User: What is the target, and what is its binding site like? These are the starting sequences.

Target: MSGDCDRKEFLMGTIIINSDGTQTNERTGKTIPPQPSEYHEYDVAADMWIDARTLDGVKARTWDRIKAARCMAEAADFACDGVVYQADKDRIVGATQLALMAQAAGRPYSIDWTLSNNTHLTLDAAGMIAVGAALGAQVAEAFAIGLHLRQQIAAANSFEELEAIVWPARSDV

Starting minibinder: FFFFFSSSSSSDSLELLRRILLYFFKQGGEFFAEFYLQFIAKEFKLSDDEVEEFLDYLRENADLDFDF

Folding the sequences together gives this model.
């Protein structure tokens, strides 16, 4: 039906769907370019694609993404004295507590530590306390980076600025 | 250990340290936070009085619902 395209044009408002599949803004007579992203809605009056997202909504999603990256950074393996440890907070806190108690009492301390590759090493009190300190440094750095990025998110005025806010590349382990 | 404090004003640095201590508390309780306060005190050369002020802050604010 030759008029079927015209009726679809009427149902689509002021957007004309041409026989070759392209679209035309009836008000301007100009071709409508393809949708830039799933988030864009076409504004016929302005003859432009408008990002329908809200700035606050994208800020919230950006912060969720940054929090997830912070969680990963806190949980990452970390190095102490040339040995790589899993960031097992409960295990490390517990062992560090006992090491501190032994050191305060003047008692010897020794613990056999199983690493992620099922190898073992023996830590004295000073060694275990150093591992606890290294974990704390990693957690504190991740938290501070998160605070800095949260300030950038709050200050952002565009979706492009928010998209650029990413967790920084990890320094040496 | 805490090189990320290098450019803040003293009041901004104090508030940051307080937030970090509360975050440590959330991660591993009072003992975890007090353990890491030892390292903070050494690095920033805090007096015994300053350390006690941080401990008091931690104890007074540990039950607050912070959005970290």
């Amino acid at each position: 039906m030759s008029g079927d395209c015209d009726r679809k044009e009427f149902l689509m408002g002021t957007i004309i769907i041409n026989s070759d599949g392209t679209q035309t803004n009836e008000r301007t007579g100009k071709t409508i370019p393809p949708q830039p992203s799933e988030y864009h809605e076409y504004d016929v009056a302005a003859d432009m694609w408008i990002d329908a997202r809200t700035l606050d909504g994208v800020k919230a999603r950006t912060w969720d993404r940054i929090k997830a990256a912070r969680c990963m950074a806190e949980a990452a393996d970390f190095a102490c004295d040339g040995v790589v440890y899993q960031a097992d907070k409960d295990r490390i806190v517990g062992a560090t507590q006992l090491a501190l108690m032994a050191q305060a009492a003047g008692r010897p301390y020794s613990i056999d530590w199983t690493l992620s590759n099922n190898t073992h090493l023996t830590l004295d009190a000073a060694g275990m306390i150093a591992v606890g300190a290294a974990l704390g440094a990693q957690v504190a750095e991740a938290f501070a980076i998160g605070l800095h990025l949260r300030q950038q998110i709050a200050a952002a005025n565009s979706f492009e600025e928010l998209e650029a806010i990413v967790w920084p590349a990890r320094s040496d382990v | 250990f805490f090189f990320f404090f290098s450019s803040s004003s003293s009041s901004d640095s104090l508030e940051l340290l307080r937030r970090i201590l509360l975050y440590f508390f959330k991660q591993g309780g009072e003992f975890f936070a007090e353990f890491y306060l030892q390292f903070i005190a050494k690095e920033f050369k805090l007096s015994d009085d300053e350390v006690e002020e941080f401990l008091d802050y931690l104890r007074e604010n540990a039950d607050l619902d912070f959005d970290f």

Advisor: The target is a DUF4376 domain-containing protein from Janthinobacterium. Its site is helical, with small residues such as Gly132, Ala133, Gly136 and Ala140, larger nonpolar ones such as Val93, Leu100, Val139 and Phe143, and charged ones including Arg70, Glu74, Lys89 and Arg150. The 68-residue binder meets it with two helices and both terminal loops. Every structure and outcome here is a computational prediction, with no lab measurement behind it.

User: What happens with Phe3→Lys and Gln27→Lys in the binder?

Advisor: Predicted affinity increases, and this design becomes the baseline. In helix 1, Gln27 hydrogen-bonds to the target's Lys89. Lys27 has a backbone hydrogen bond to that residue and adds a salt bridge to the target's Glu74. In the N-terminal loop, Phe3 only grazes target Glu141, and Lys3 has no lasting contact. Binder Asp67 also gains a salt bridge to target Lys67. The new charge pairs plausibly help, but neither mutation can be credited alone.

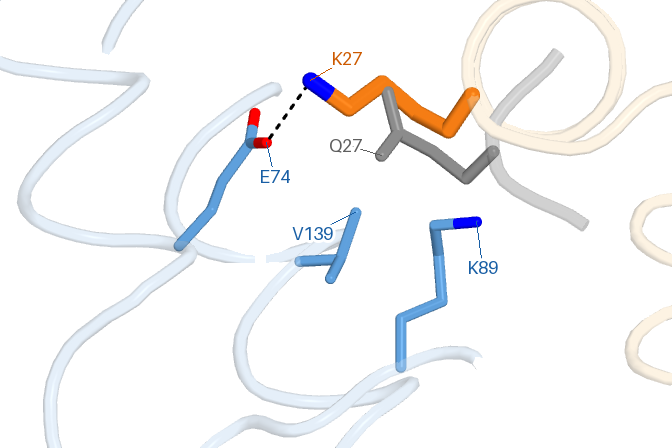
Gln27→Lys is shown with the old side chain in gray, the new one in orange, and target Glu74, Lys89 and Val139 in blue. In every panel, a dashed line is a polar contact in that particular model; some don't hold up in repeat predictions, and the text doesn't count them.

User: How about Tyr23→Arg with Phe39→Leu?

Advisor: The design scores far below the baseline. Tyr23, in helix 1, hydrogen-bonds to the target's Arg70 and Glu74 and rests against Val139 and Phe143. Phe39, in helix 2, covers target Ile129 and Ala133. The mutant cannot be placed reliably, so its contacts are unknown. Losing either ring could be costly, as could bringing a positive charge near Arg70.

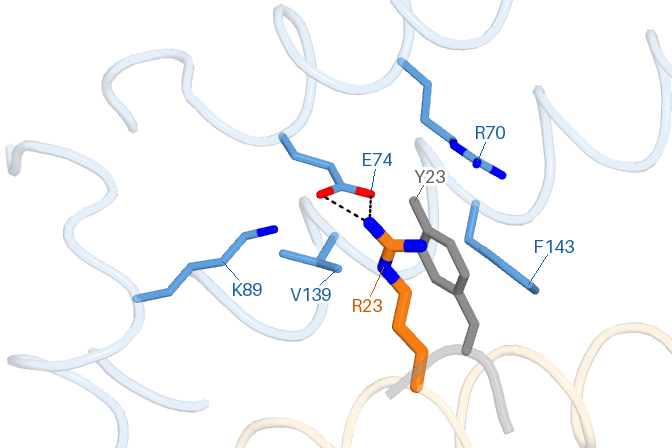
Tyr23→Arg is shown with target Arg70, Glu74, Val139 and Phe143.

User: What does Phe35→Tyr do?

Advisor: It is expected to reduce affinity sharply. Phe35, in helix 2, sits against the target's Val93, Thr96, Gln97 and Leu100, while the tyrosine version has no dependable bound arrangement. Only a hydroxyl is added, which suggests that this spot lacks either the room or a hydrogen-bond partner for it.

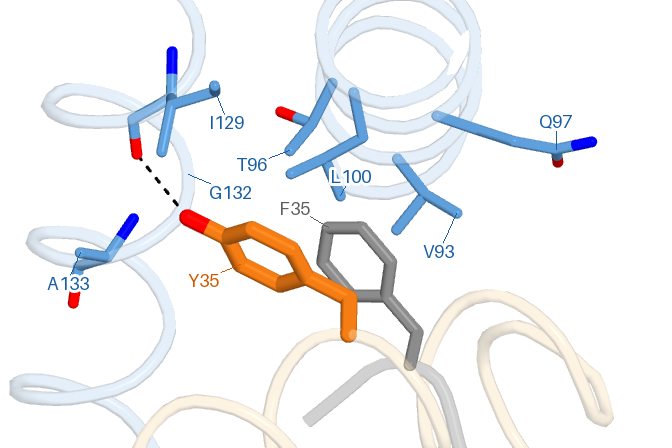
Phe35→Tyr appears among target Val93, Thr96, Gln97 and Leu100.

User: And Gln38→Val?

Advisor: Predicted affinity is about unchanged, so the baseline stays. Gln38, in helix 2, just brushes the target's Leu100, and valine makes no consistent contact. A more hydrophobic side chain probably offers little where it does not reach the target.

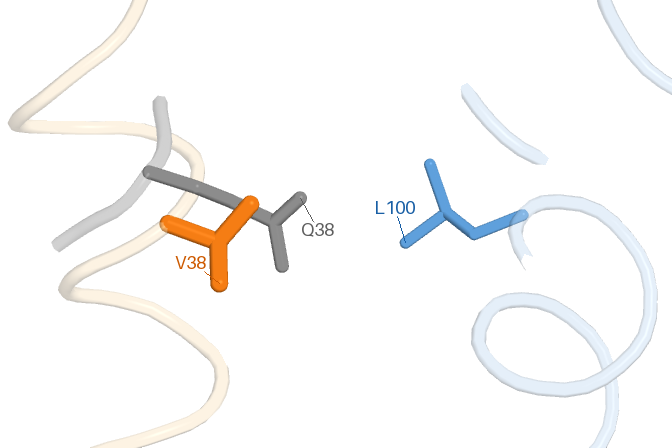
Gln38→Val is shown with target Leu100.

User: What about Phe4→Leu together with Phe39→Trp?

Advisor: This design is predicted to bind much more weakly. The loop residue Phe4 lies on the target's Ala140, Glu141 and Ala144, which leucine only skims. Trp39 keeps the contact with target Ala133 but loses Ile129, so the larger ring brings no wider coverage. Binder Phe1 also leaves target Ala133 and Gly136, and binder Asp67 loses its salt bridge to Lys67. Poorer packing is a likely cause, though each mutation's share is unclear.

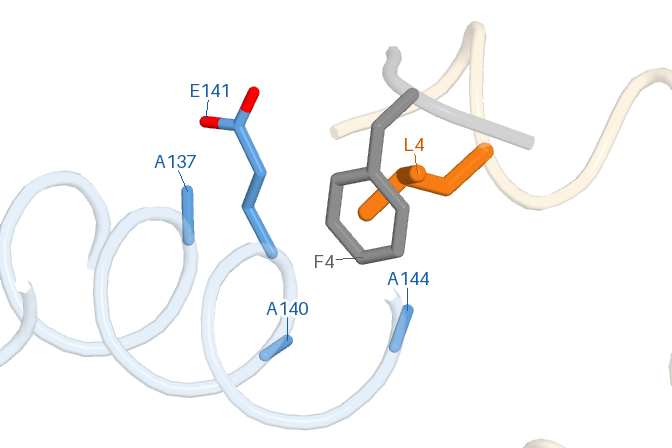
Phe4→Leu is drawn beside target Ala137, Ala140, Glu141 and Ala144.

User: How do Lys27→Gln and Phe35→Ser fare?

Advisor: Predicted affinity decreases steeply. The design gives up the lysine that pairs with target Glu74 and the ring that meets target Val93, Thr96, Gln97 and Leu100. No trustworthy placement emerges to show new contacts. Small, polar serine seems a poor substitute for that ring, but the reversal at position 27 may contribute too.

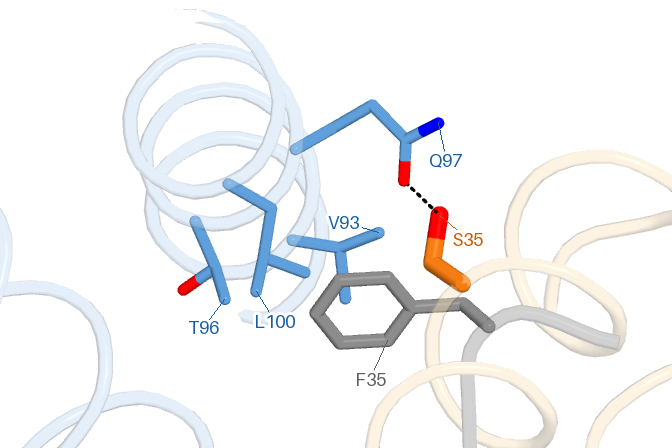
Phe35→Ser is shown with target Val93, Thr96, Gln97 and Leu100.

User: What is the effect of Gly28→Phe?

Advisor: The design is predicted to bind more tightly and becomes the baseline. Gly28, in helix 1, hardly reaches the target's Lys89, whereas phenylalanine settles against Lys89, Val93 and Val139. The ring apparently fills a largely nonpolar space that glycine leaves open. Other contacts shift as well: binder Leu16, Arg19 and Phe24 pick up target Ala144, Leu147 and Ala140, respectively, while binder Phe1 loses Ala133, Gly136 and Ala137.

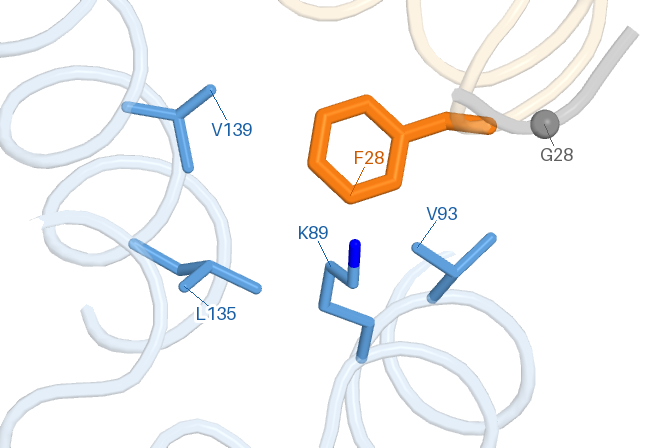
Gly28→Phe appears with target Lys89, Val93, Leu135 and Val139.

User: What about Phe24→Leu and Lys27→Glu?

Advisor: The pair scores about level with the baseline and is not kept. In helix 1, Phe24 spans the target's Gly136, Val139 and Ala140, while leucine retains only Val139. Lys27 has just a glancing contact with target Glu74 in this baseline, and Glu27 forms a salt bridge and a backbone hydrogen bond with target Lys89. Binder Phe28 also gains target Leu135. These gains may offset the lost packing, and position 27 seems able to find a partner with either charge.

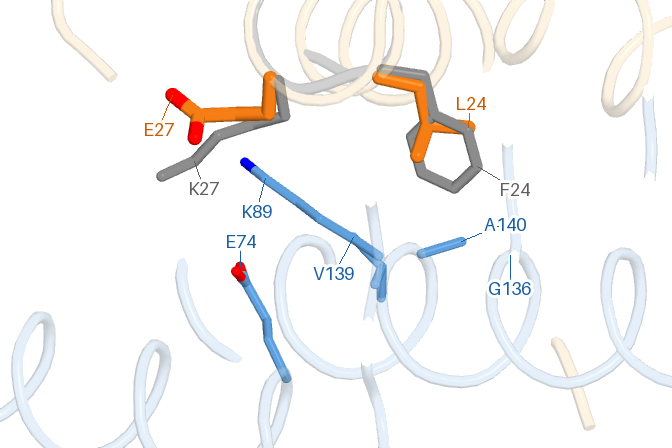
Phe24→Leu and Lys27→Glu are shown with target Glu74, Lys89, Gly136, Val139 and Ala140.

User: And Phe35→Val?

Advisor: A large decrease in affinity is predicted. Phe35 now reaches across the target's Thr96, Leu100, Ile129, Gly132 and Ala133. Valine merely grazes Leu100, and binder Phe32 loses target Gly136. Hydrophobicity alone appears insufficient here, since valine lacks the ring's reach. It is also generally less suited to a helix.

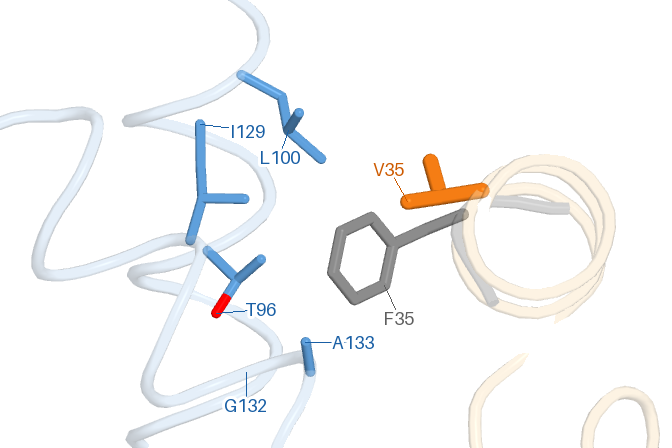
Phe35→Val is drawn with target Thr96, Leu100, Ile129, Gly132 and Ala133.

User: What happens with Phe28→Arg?

Advisor: It scores far below the baseline. Arginine still lies against the target's Lys89 and adds a salt bridge to Glu74, but it gives up the ring's contacts with Val93 and Val139. Binder Phe32 loses target Gly132 and Gly136, although binder Phe1 gains Ala133 and Phe39 gains Ile129. The likely lesson is that a salt bridge cannot replace nonpolar packing at this position.

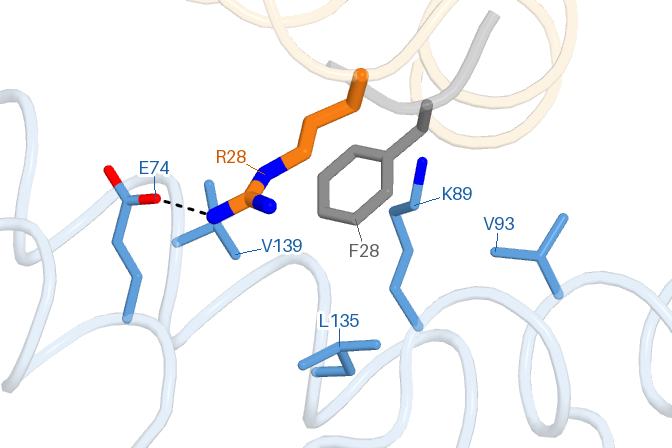
Phe28→Arg is shown with target Glu74, Lys89, Val93 and Val139.

User: How about Tyr23→Lys with Lys27→Tyr?

Advisor: Together they are expected to reduce affinity greatly. Lys23 keeps tyrosine's contacts with the target's Val139 and Phe143 and replaces its hydrogen bond to Glu74 with a salt bridge, but it sits close to the positive Arg70. Tyr27 lies against target Glu74, Lys89 and Val139, with a backbone hydrogen bond to Lys89, where Lys27 only brushes Glu74.

Elsewhere the changes are mixed: binder Leu16 loses target Ala144 and Phe35 loses Gly132, for example, while binder Asp67 regains Lys67. Both designs with a positive residue at position 23 fare badly, which fits repulsion from Arg70 or a need for the ring, though each carries a second mutation.

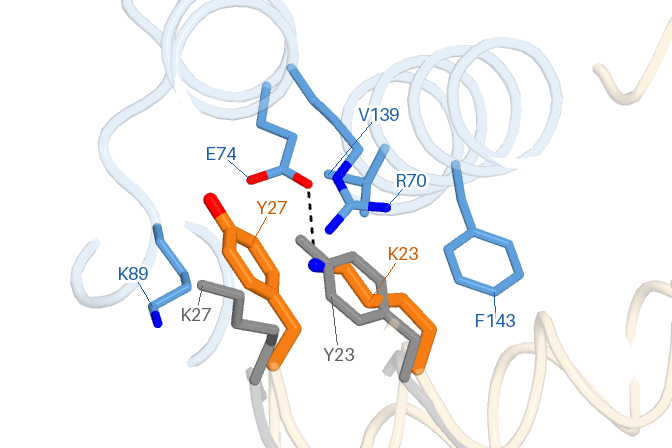
Tyr23→Lys and Lys27→Tyr appear with target Arg70, Glu74, Lys89, Val139 and Phe143.

User: What do Tyr36→Phe and Phe54→Ala do?

Advisor: This design scores above the baseline and replaces it. In helix 2, Phe36 covers the target's Gly136, Ala137 and Ala140, just as tyrosine does. Position 54, in helix 3, has no persistent target contact before or after. The contacts therefore do not explain the gain. Dropping a hydroxyl may suit this nonpolar patch, but an indirect effect of Ala54 is also possible.

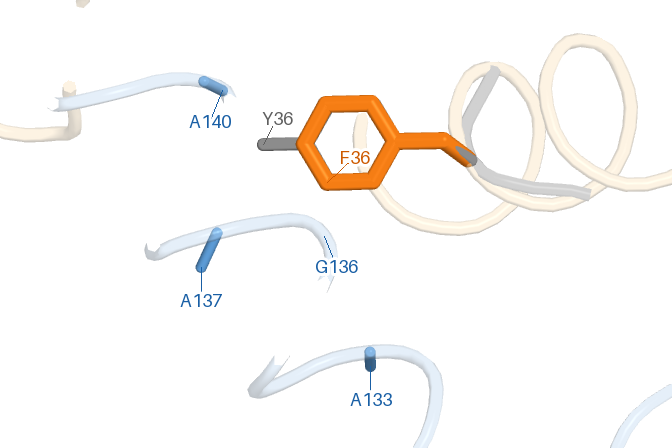
Tyr36→Phe is shown with target Ala133, Gly136, Ala137 and Ala140.

User: What about Phe2→Val and Phe4→Tyr?

Advisor: Predicted affinity holds roughly steady, and the baseline stays. In the N-terminal loop, Val2 loses phenylalanine's contact with the target's Ala137. Tyr4 keeps target Ala144 and Ile145 and also reaches His148. The effects could cancel, or both could be small.

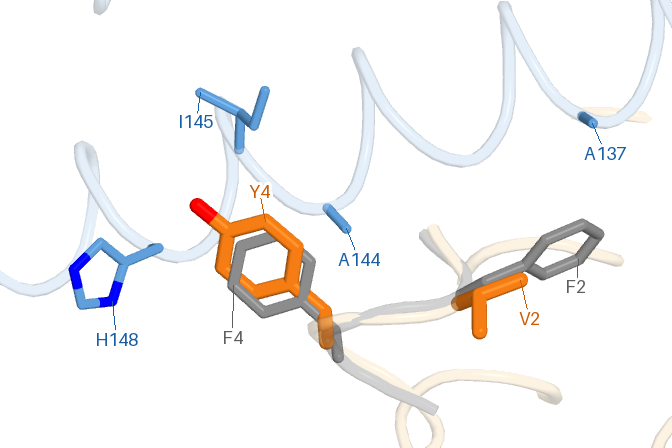
Phe2→Val and Phe4→Tyr are drawn with target Ala137, Ala144, Ile145 and His148.

User: And Phe2→Val with Arg19→Glu?

Advisor: The design is predicted to bind about as tightly as the baseline and is not adopted. Val2 again leaves the target's Ala137. In helix 1, Arg19 leans on target Phe143 and Leu147, while glutamate keeps only Phe143. Neither forms a salt bridge with the target, which may be why the charge reversal is tolerated.

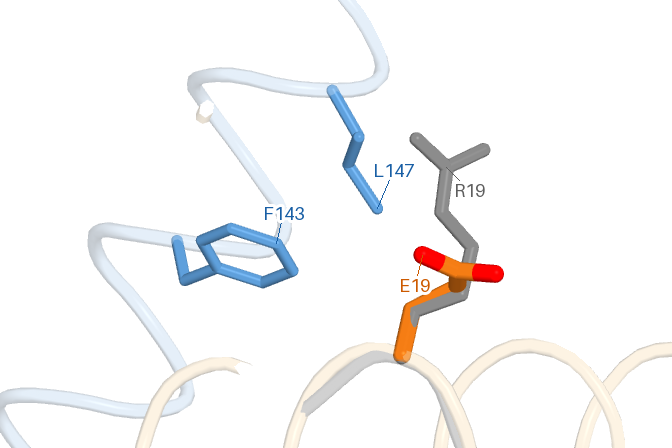
Arg19→Glu is shown beside target Phe143 and Leu147.

User: How does Phe2→Val with Phe25→Asn fare?

Advisor: It scores about the same as the baseline, which remains in place. Position 25, in helix 1, has no stable target contact with either side chain. Val2 loses target Ala137, and binder Phe31 loses target Thr96. Similar outcomes with different partner mutations suggest that the ring at position 2 contributes little.

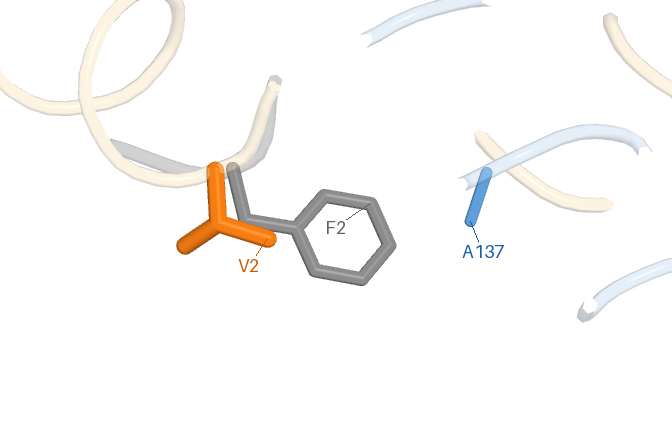
Phe2→Val is shown with target Ala137.

User: Which design is best overall, and what does this target want from a binder?

Advisor: The best carries Phe3→Lys, Gln27→Lys, Gly28→Phe, Tyr36→Phe and Phe54→Ala. It is predicted to bind far more tightly than the starting design, and its interface is modelled with confidence.

Final sequence: FFKFFSSSSSSDSLELLRRILLYFFKKFGEFFAEFFLQFIAKEFKLSDDEVEEALDYLRENADLDFDF

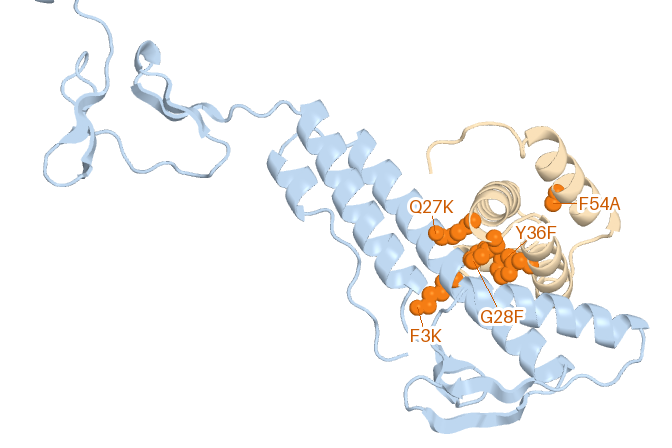
The whole complex shows the target in pale blue, the binder in pale orange, and side chains that differ from the start as orange spheres.

The predictions favor aromatic rings from binder helices 1 and 2 laid over the target's small and nonpolar residues. The clearest cases are Phe35, reaching from target Thr96 and Leu100 to Ala133, and Phe28, against target Lys89, Val93 and Val139. Binder Phe24, Phe32 and Phe36 cover the surface around target Gly136, with Phe31 and Phe39 extending the packing. Polar contacts complete the interface: binder Tyr23 and Lys27 engage target Glu74, although position 27 appears flexible in charge, and binder Asp67 pairs with target Arg150.

The predictions argue against adding a hydroxyl or shrinking the side chain at binder position 35, and against arginine at 28. With less certainty, because the mutations come in pairs, they disfavor a positive charge at 23 and favor keeping an aromatic ring at 4 and phenylalanine at 39. Positions 2, 19, 25 and 38 look more tolerant of change.